Side-chain swaps in a minibinder designed against Kbp

Target, the bacterial potassium binding protein Kbp: MFDFVKGIGSKLFGSDEEEAKAKAEAEAKAAAEAQSEAERKALAQRYADAAFAQSLAGVVTNLGLEVEGLKVEYSDHVATVHGQVASNELREKIILALGNIAQVSQVDDRLEVVTPEPEAQFYVVKKGDTLSKIAKEYYGDFKKYTVIFEANKPMLKDPDLIYPGQTLRIPPL

Starting binder, 73 residues: GIYEFLDAYAKLIEKFEELKEKGEVDDEDWDELRDLMIEVFEAAEEEGMSDEQLQEIINNVAQMLGILLIRRQ

This is the structural model for those sequences.
């Protein structure tokens, strides 16, 4: 008497392989779709940054700050500025104008200066400051507030109107 | 589709108009504005807009942003 056990393992192996292949293909499709969405979002972020960078360049030109070949880039609160300027004073005014804008925490200065000049200091205005008090501190003379005022035009329109958190350019005498 | 782009762009314009009337634009407002801008560009990319069409959107958005930035100075 022969005991007989029929195995169907070849059908199960074939069926399991086809099911495993289908599952792997579905997982690959899902991963490709997720990657494609991430790439579109990254590209859209670059376009949004390009729009903001273009608005920053518009601020520079609106202030009448002359720059040859002005190009602004923006990413993650950092504005990168390129171009050629006639003087270090003009370079510093551009950095100041951009650095005082909301959403700009840092300016990466790539400007080229045609005529190098002595560097200015930068001072962040504190509560209770006036240009006269700042001039006394930096120059030893209250009356030299006009030097600071002229160094911050056209961003400053009135020597009496400065605000805490505002950055000022303090030129050397 | 085109309707998704138009809807996203309308939301961006509505937020911009709200911020124009608001005195000070805080960091949360800027974050929301940025998210709406990203939504516009995502929809434009999905619609398959040309490089020239994308640049026109960038120019228009940059002009709106410039209005908000300049009034503060």
């Amino acid at each position: 008497m022969f005991d007989f056990v029929k195995g169907i393992g070849s059908k199960l192996f074939g069926s399991d392989e086809e099911e495993a292949k289908a599952k792997a293909e579905a997982e690959a499709k899902a991963a490709a779709e997720a990657q494609s969405e991430a790439e579109r979002k990254a590209l859209a972020q670059r376009y949004a940054d390009a729009a903001f960078a273009q608005s920053l360049a518009g601020v520079v030109t609106n202030l009448g700050l002359e720059v040859e070949g002005l190009k602004v880039e923006y990413s993650d609160h950092v504005a990168t500025v390129h171009g050629q300027v006639a003087s270090n004073e003009l370079r510093e005014k551009i950095i100041l104008a951009l650095g005082n804008i909301a959403q700009v925490s840092q300016v990466d200065d790539r400007l080229e200066v045609v005529t190098p000049e002595p560097e200015a200091q930068f001072y962040v205005v504190k509560k209770g400051d006036t240009l006269s008090k700042i001039a006394k501190e930096y120059y030893g003379d209250f009356k030299k507030y006009t030097v600071i005022f002229e160094a911050n035009k056209p961003m400053l329109k009135d020597p009496d109107l400065i605000y805490p958190g505002q950055t000022l350019r303090i030129p050397p005498l | 589709g085109i309707y998704e782009f138009l809807d996203a762009y309308a939301k961006l314009i509505e937020k911009f108009e709200e911020l124009k009337e608001k005195g000070e634009v805080d960091d949360e407002d800027w974050d929301e504005l940025r998210d709406l801008m990203i939504e516009v560009f995502e929809a434009a990319e999905e619609e398959g807009m040309s490089d020239e069409q994308l640049q026109e959107i960038i120019n228009n958005v940059a002009q709106m942003l410039g209005i908000l930035l300049i009034r503060r100075q």

The site is mainly a helical stretch of the target from Arg40 to Asn62, with loop residue Gln103 alongside. Its center is largely nonpolar, with Ala44, Ala48 and Ala51 lying among the rings of Tyr47 and Phe52. The binder covers it with helices 2 and 3. All structures here are model-generated, and their effects on binding are computed, not measured. Each step is compared with the parent, the best design up to that point.

Step 1. Given D27F and D31F in helix 2, the variant is expected to bind less well than the parent. Binder Asp27 hydrogen-bonds to target Gln103, whereas Phe27 rests against Ala102. Position 31 goes from grazing target Gln103 to grazing His77. Although binder Glu45 gains a hydrogen bond and packing with target Tyr47, the rings probably bury too little surface at this rim to justify replacing two well-solvated carboxylates.

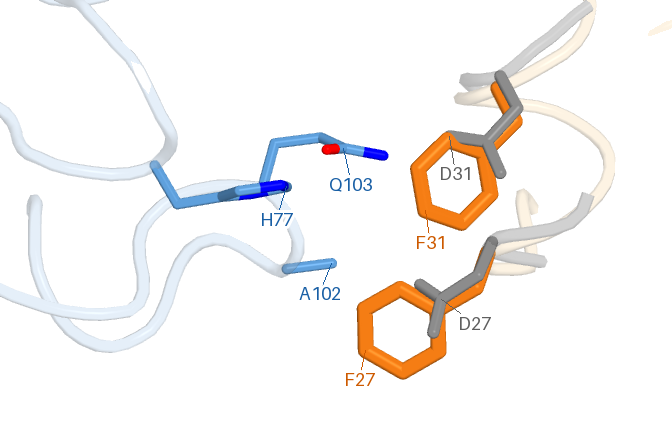
D27F and D31F near target His77, Ala102 and Gln103, with old side chains gray, new ones orange and target residues blue. Throughout, dashed lines are the polar contacts of just the one model drawn; the text follows the consensus of the predictions, so the two can differ.

Step 2. With L54N and I70S in helix 3, the binder is predicted to perform like the parent. Asn54 lies against target Tyr47 as Leu54 does, while the short Ser70 gives up the contact of Ile70 with target Asn62. Neither end of this helix's binding face appears to need a large hydrophobic side chain. The parent stays.

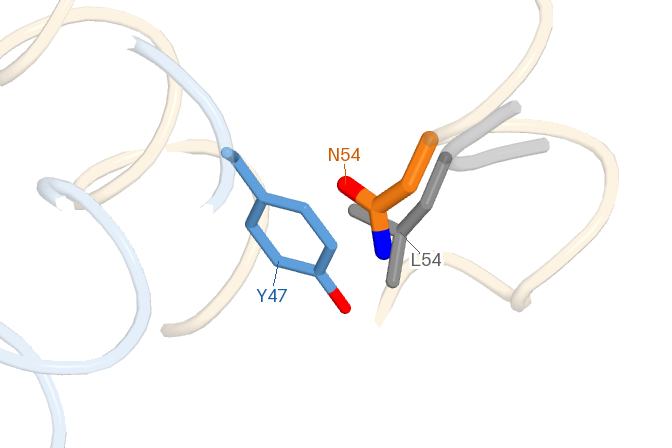
L54N beside target Tyr47.

Step 3. After E42K and L54A, modelled binding holds steady. In helix 2, binder Glu42 touches target Lys41 and Ala44; Lys42 keeps Ala44 and forms a salt bridge with target Glu37. Even the small Ala54 still reaches target Tyr47, joined by binder Met49, and binder Gln55 hydrogen-bonds to target Gln54. Exposed salt bridges compete with water, which may explain why the new one brings no net gain. The swaps are not kept.

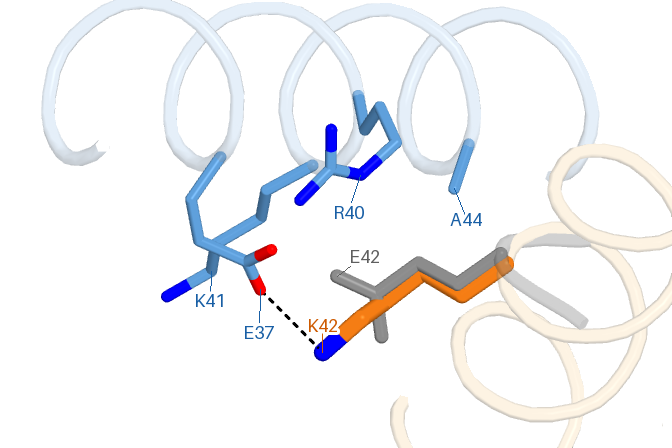
E42K with target Glu37, Arg40, Lys41 and Ala44.

Step 4. The swaps L69F and R72W make the predicted hold on the target much looser. In helix 3, binder Leu69 sits against target Phe52, Ser55 and Val59. Phe69 adds Leu56 and Ile101, but binder Ile70 loses target Asn62. Loop position 72 has no lasting contact as either arginine or tryptophan. The wider contacts do not explain the decline; the ring at 69 may crowd its niche, though Trp72 could also contribute.

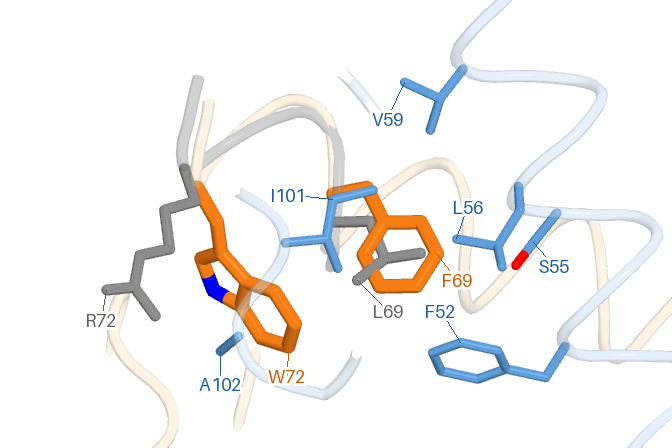
L69F and R72W with target Phe52, Ser55, Leu56, Val59, Ile101 and Ala102.

Step 5. Carrying M37F and V61P, the variant is expected to fall far short of the parent. Binder Met37 in helix 2 and Val61 in helix 3 normally cover target Ala48 and Ala51, respectively. The variant cannot be placed reliably, so its contacts are unknown. Proline lacks a backbone NH and could distort helix 3, while a rigid phenyl ring may not fit where methionine bends. Either could be responsible.

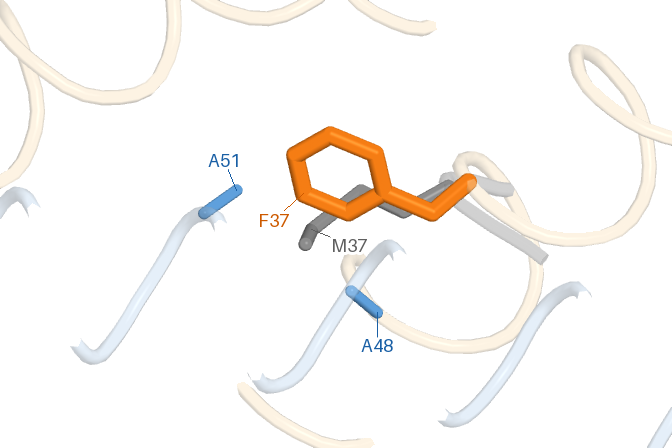
M37F with target Ala48 and Ala51.

Step 6. With I38K and L69E, the binder underperforms the parent by a wide margin in the prediction. Binder Ile38, in helix 2, loses its place against target Gln45 to a lysine, and a carboxylate replaces the leucine facing target Phe52 and Val59. No dependable arrangement of the complex emerges. Burying unpaired charge is costly, a plausible cause at position 69 especially, but the swaps are not separated.

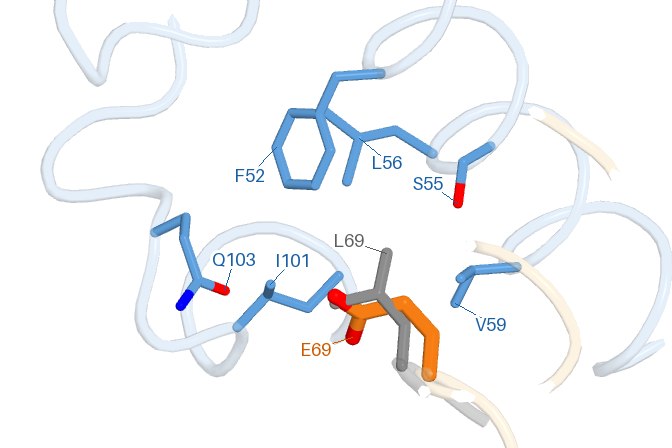
L69E with target Phe52, Ser55, Leu56, Val59, Ile101 and Gln103.

Step 7. E42Q and L65V leave binding about level, per the model. Gln42 keeps the contacts of Glu42 with target Lys41 and Ala44, suggesting that the charge is dispensable. In helix 3, Val65 retains target Phe52 and trades Ala51 for Ser55. Binder Ala62 gains a backbone hydrogen bond with Ser55, and binder Glu45 shifts from target Arg40 toward Tyr47. The interface seems to absorb these conservative swaps, and the parent is unchanged.

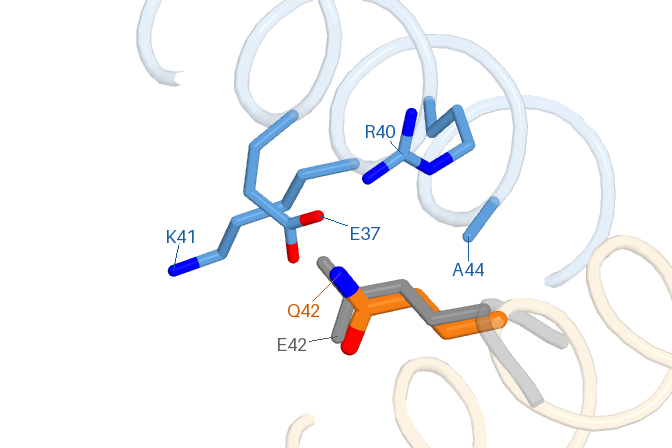
E42Q with target Glu37, Arg40, Lys41 and Ala44.

Step 8. The swaps are E28D and E45I, both in helix 2, and the computed hold is tighter. Position 28 makes no persistent target contact before or after. Binder Glu45 lies along target Arg40 and Leu43; Ile45 keeps both and extends to Ala44 and Tyr47. A branched hydrocarbon suits this patch of nonpolar side chains and arginine stem, so Ile45 is the likelier contributor, though it is not tested alone. This variant becomes the parent.

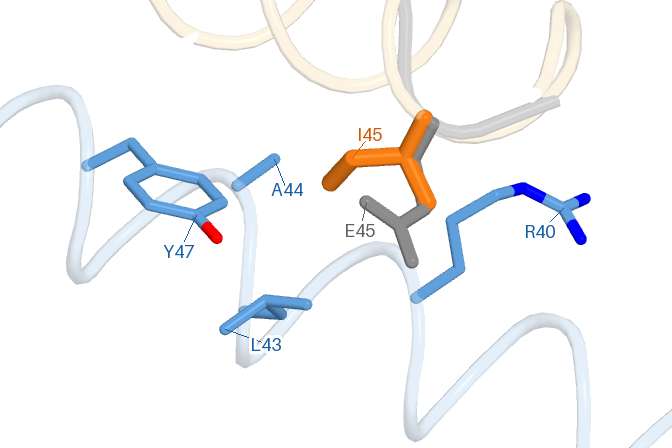
E45I with target Arg40, Leu43, Ala44 and Tyr47.

Step 9. Given W30Q and G66N, the variant is expected to trail the new parent. In helix 2, binder Trp30 spans target Phe52 and Gln103, but Gln30 reaches only Gln103. In helix 3, where Gly66 just brushes target Ser55, Asn66 hydrogen-bonds to that residue's backbone and to target Asn62. Binder Leu65 also meets Ser55. Losing the aromatic contact may outweigh these gains, or Asn66 may not repay the cost of shedding its water.

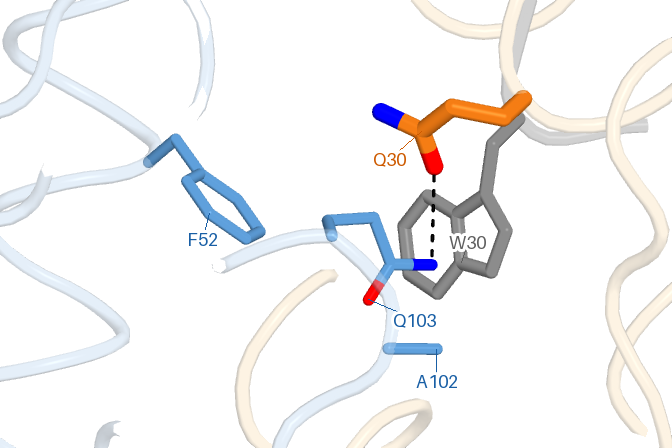
W30Q with target Phe52, Ala102 and Gln103.

Step 10. With I38A and E42D, the binder is predicted to perform far below the parent. Whereas Ile38 leans on target Gln45, Ala38 only skims Ala44, Gln45 and Ala48, and neighboring binder Met37 loses Ala48. Asp42 leaves target Lys41 and Ala44 for a salt bridge with Arg40. Shortening both side chains probably leaves helix 2 poorly seated, which the ion pair does not offset.

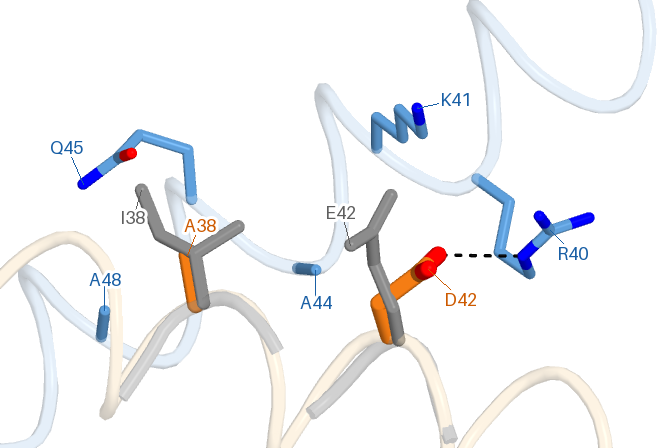
E42D and I38A with target Arg40, Lys41, Ala44, Gln45 and Ala48.

Step 11. After E42L and G66L, binding rises in the model. Leu42 moves from the glutamate's partners, target Lys41 and Ala44, to lie along Arg40. Leu66 reaches target Gly58 and Val59, which Gly66 leaves uncovered, and binder Leu65 picks up target Ala51. Both leucines plausibly bury more nonpolar surface, and replacing glycine may also steady helix 3. Their separate shares are unknown, and both pass into the new parent.

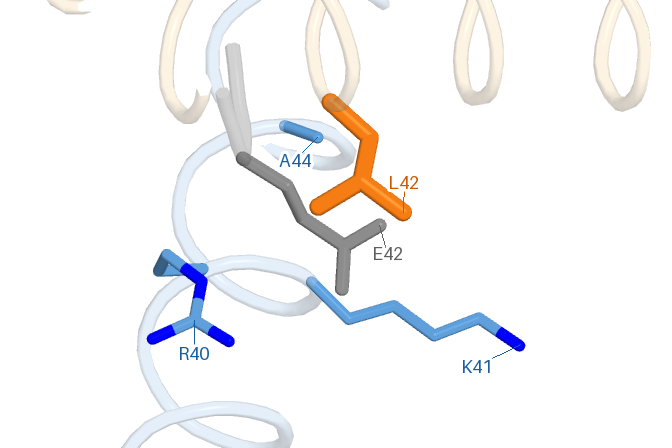
E42L with target Arg40, Lys41 and Ala44.

Step 12. F41L and L69W loosen the predicted hold greatly. In the parent, binder Phe41 of helix 2 spreads across target Ala44, Tyr47, Ala48 and Ala51, whose alanines leave room for a broad ring. The variant has no trustworthy docked position. Leucine may underfill that center, while tryptophan may overfill the niche by target Phe52 and Val59, consistent with the result for Phe69.

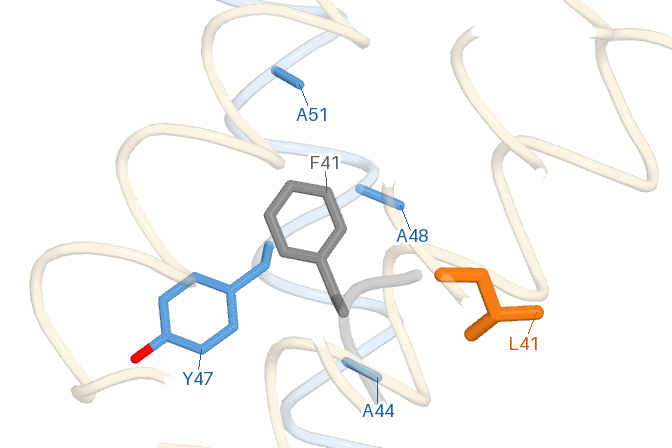
F41L with target Ala44, Tyr47, Ala48 and Ala51, the variant overlaid on the parent's pose.

Step 13. Given R34N and I45M, the variant is expected to roughly equal the parent, which stays. In helix 2, binder Arg34's salt bridge with target Asp49 gives way to a hydrogen bond from Asn34 to target Gln45. Met45 covers the same patch as Ile45, suggesting that hydrophobic character matters more than exact shape. Binder Trp30 takes over from Asp27 in hydrogen-bonding to target Gln103. Binder Glu46 loses its salt bridge with target Arg40, and binder Ile58 loses target Tyr47, at no evident net cost.

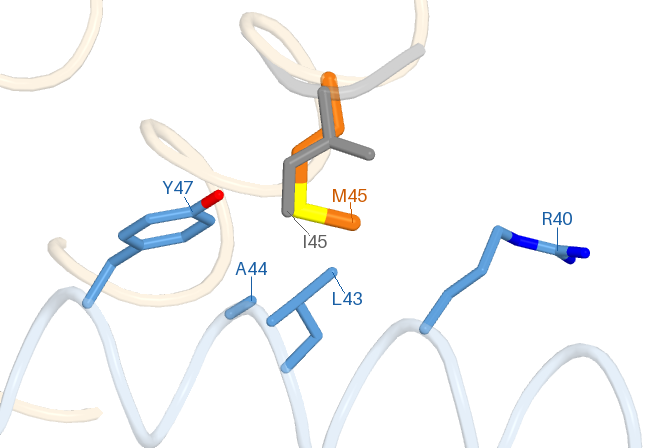
I45M with target Arg40, Leu43, Ala44 and Tyr47.

Step 14. With R34H and L66N, the binder is predicted to underperform the parent. His34, like Asn34, trades target Asp49 for a hydrogen bond to Gln45. Asn66 abandons target Gly58 and Val59, settling against Ser55 and hydrogen-bonding to its backbone and to Asn62. Binder Asp27 loses target Gln103, and binder Leu65 loses target Ala51. Since step 13 tolerates a similar exchange at 34, the loss of Leu66 is the more likely cause.

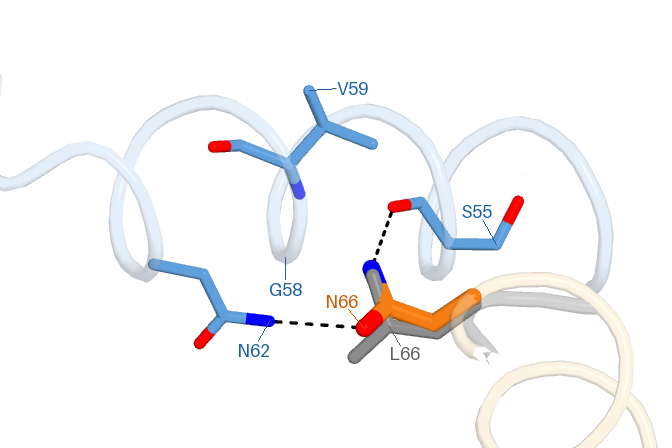
L66N with target Ser55, Gly58, Val59 and Asn62.

Step 15. M37S and L69I keep modelled binding essentially steady and are not adopted. Ser37 is only faintly in touch with target Ala48, which Met37 covers. Ile69 shifts from target Phe52, Ser55 and Val59 to Ile101. Binder Trp30 gains target Ala102 and binder Gln55 hydrogen-bonds to target Gln54, while binder Leu65 and Ile70 lose target Ala51 and Asn62. Position 69 seems to accept an aliphatic side chain of leucine's size, even with different partners.

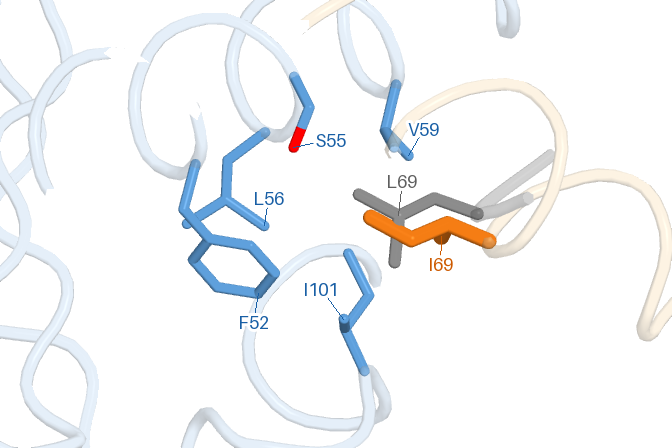
L69I with target Phe52, Ser55, Leu56, Val59 and Ile101.

Step 16. The swaps N59G and V61D, in helix 3, make the computed hold neither tighter nor looser. Gly59 cannot form the hydrogen bond of Asn59 with target Gln54, Asp61 only grazes target Ala51 where Val61 sits against it, and binder Leu69 loses target Phe52. The contacts do not explain this tolerance, although the aspartate may stay partly solvated. The parent stays.

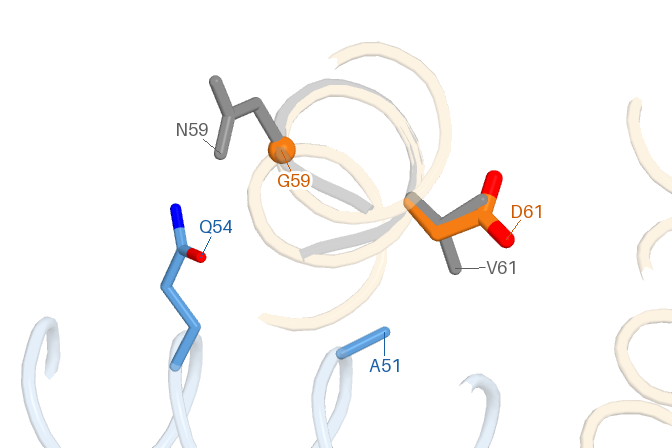
N59G and V61D with target Ala51 and Gln54.

The best design overall comes from step 11. It carries E28D, E42L, E45I and G66L, and is predicted to bind better than the starting binder, with a confidently modelled interface.

Final binder: GIYEFLDAYAKLIEKFEELKEKGEVDDDDWDELRDLMIEVFLAAIEEGMSDEQLQEIINNVAQMLLILLIRRQ

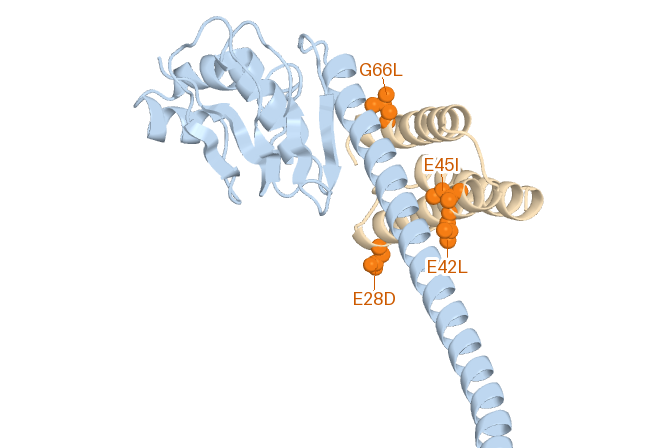
The whole final complex, with the target pale blue, the binder pale orange and side chains that differ from the start as orange spheres.

The predictions favor continuous nonpolar cover along the target helix, with the caution that every swap is assessed in a pair. The center appears to rest on binder Phe41 over the target's alanines and Tyr47, a bulky aliphatic residue at 38 against target Gln45, and Trp30 beside target Phe52. Binder Ile58, Ala62 and Leu65 complete the cover around target Ala51, though 58 and 62 are never varied. The favored additions lie toward the ends: isoleucine or methionine at 45 by target Leu43 and Tyr47, leucine at 42 along target Arg40, and leucine at 66 over target Gly58 and Val59. Position 69 is best served by leucine or isoleucine.

Binder positions 34, 37, 54, 59, 61 and 70 each tolerate a smaller or more polar residue in at least one pairing, and new salt bridges or hydrogen bonds bring no evident predicted benefit. The predictions argue against aromatic or acidic residues at 69, shrinking 38 or 41, lysine at 38, asparagine at 66, proline within helix 3, and phenylalanines at rim positions 27 and 31.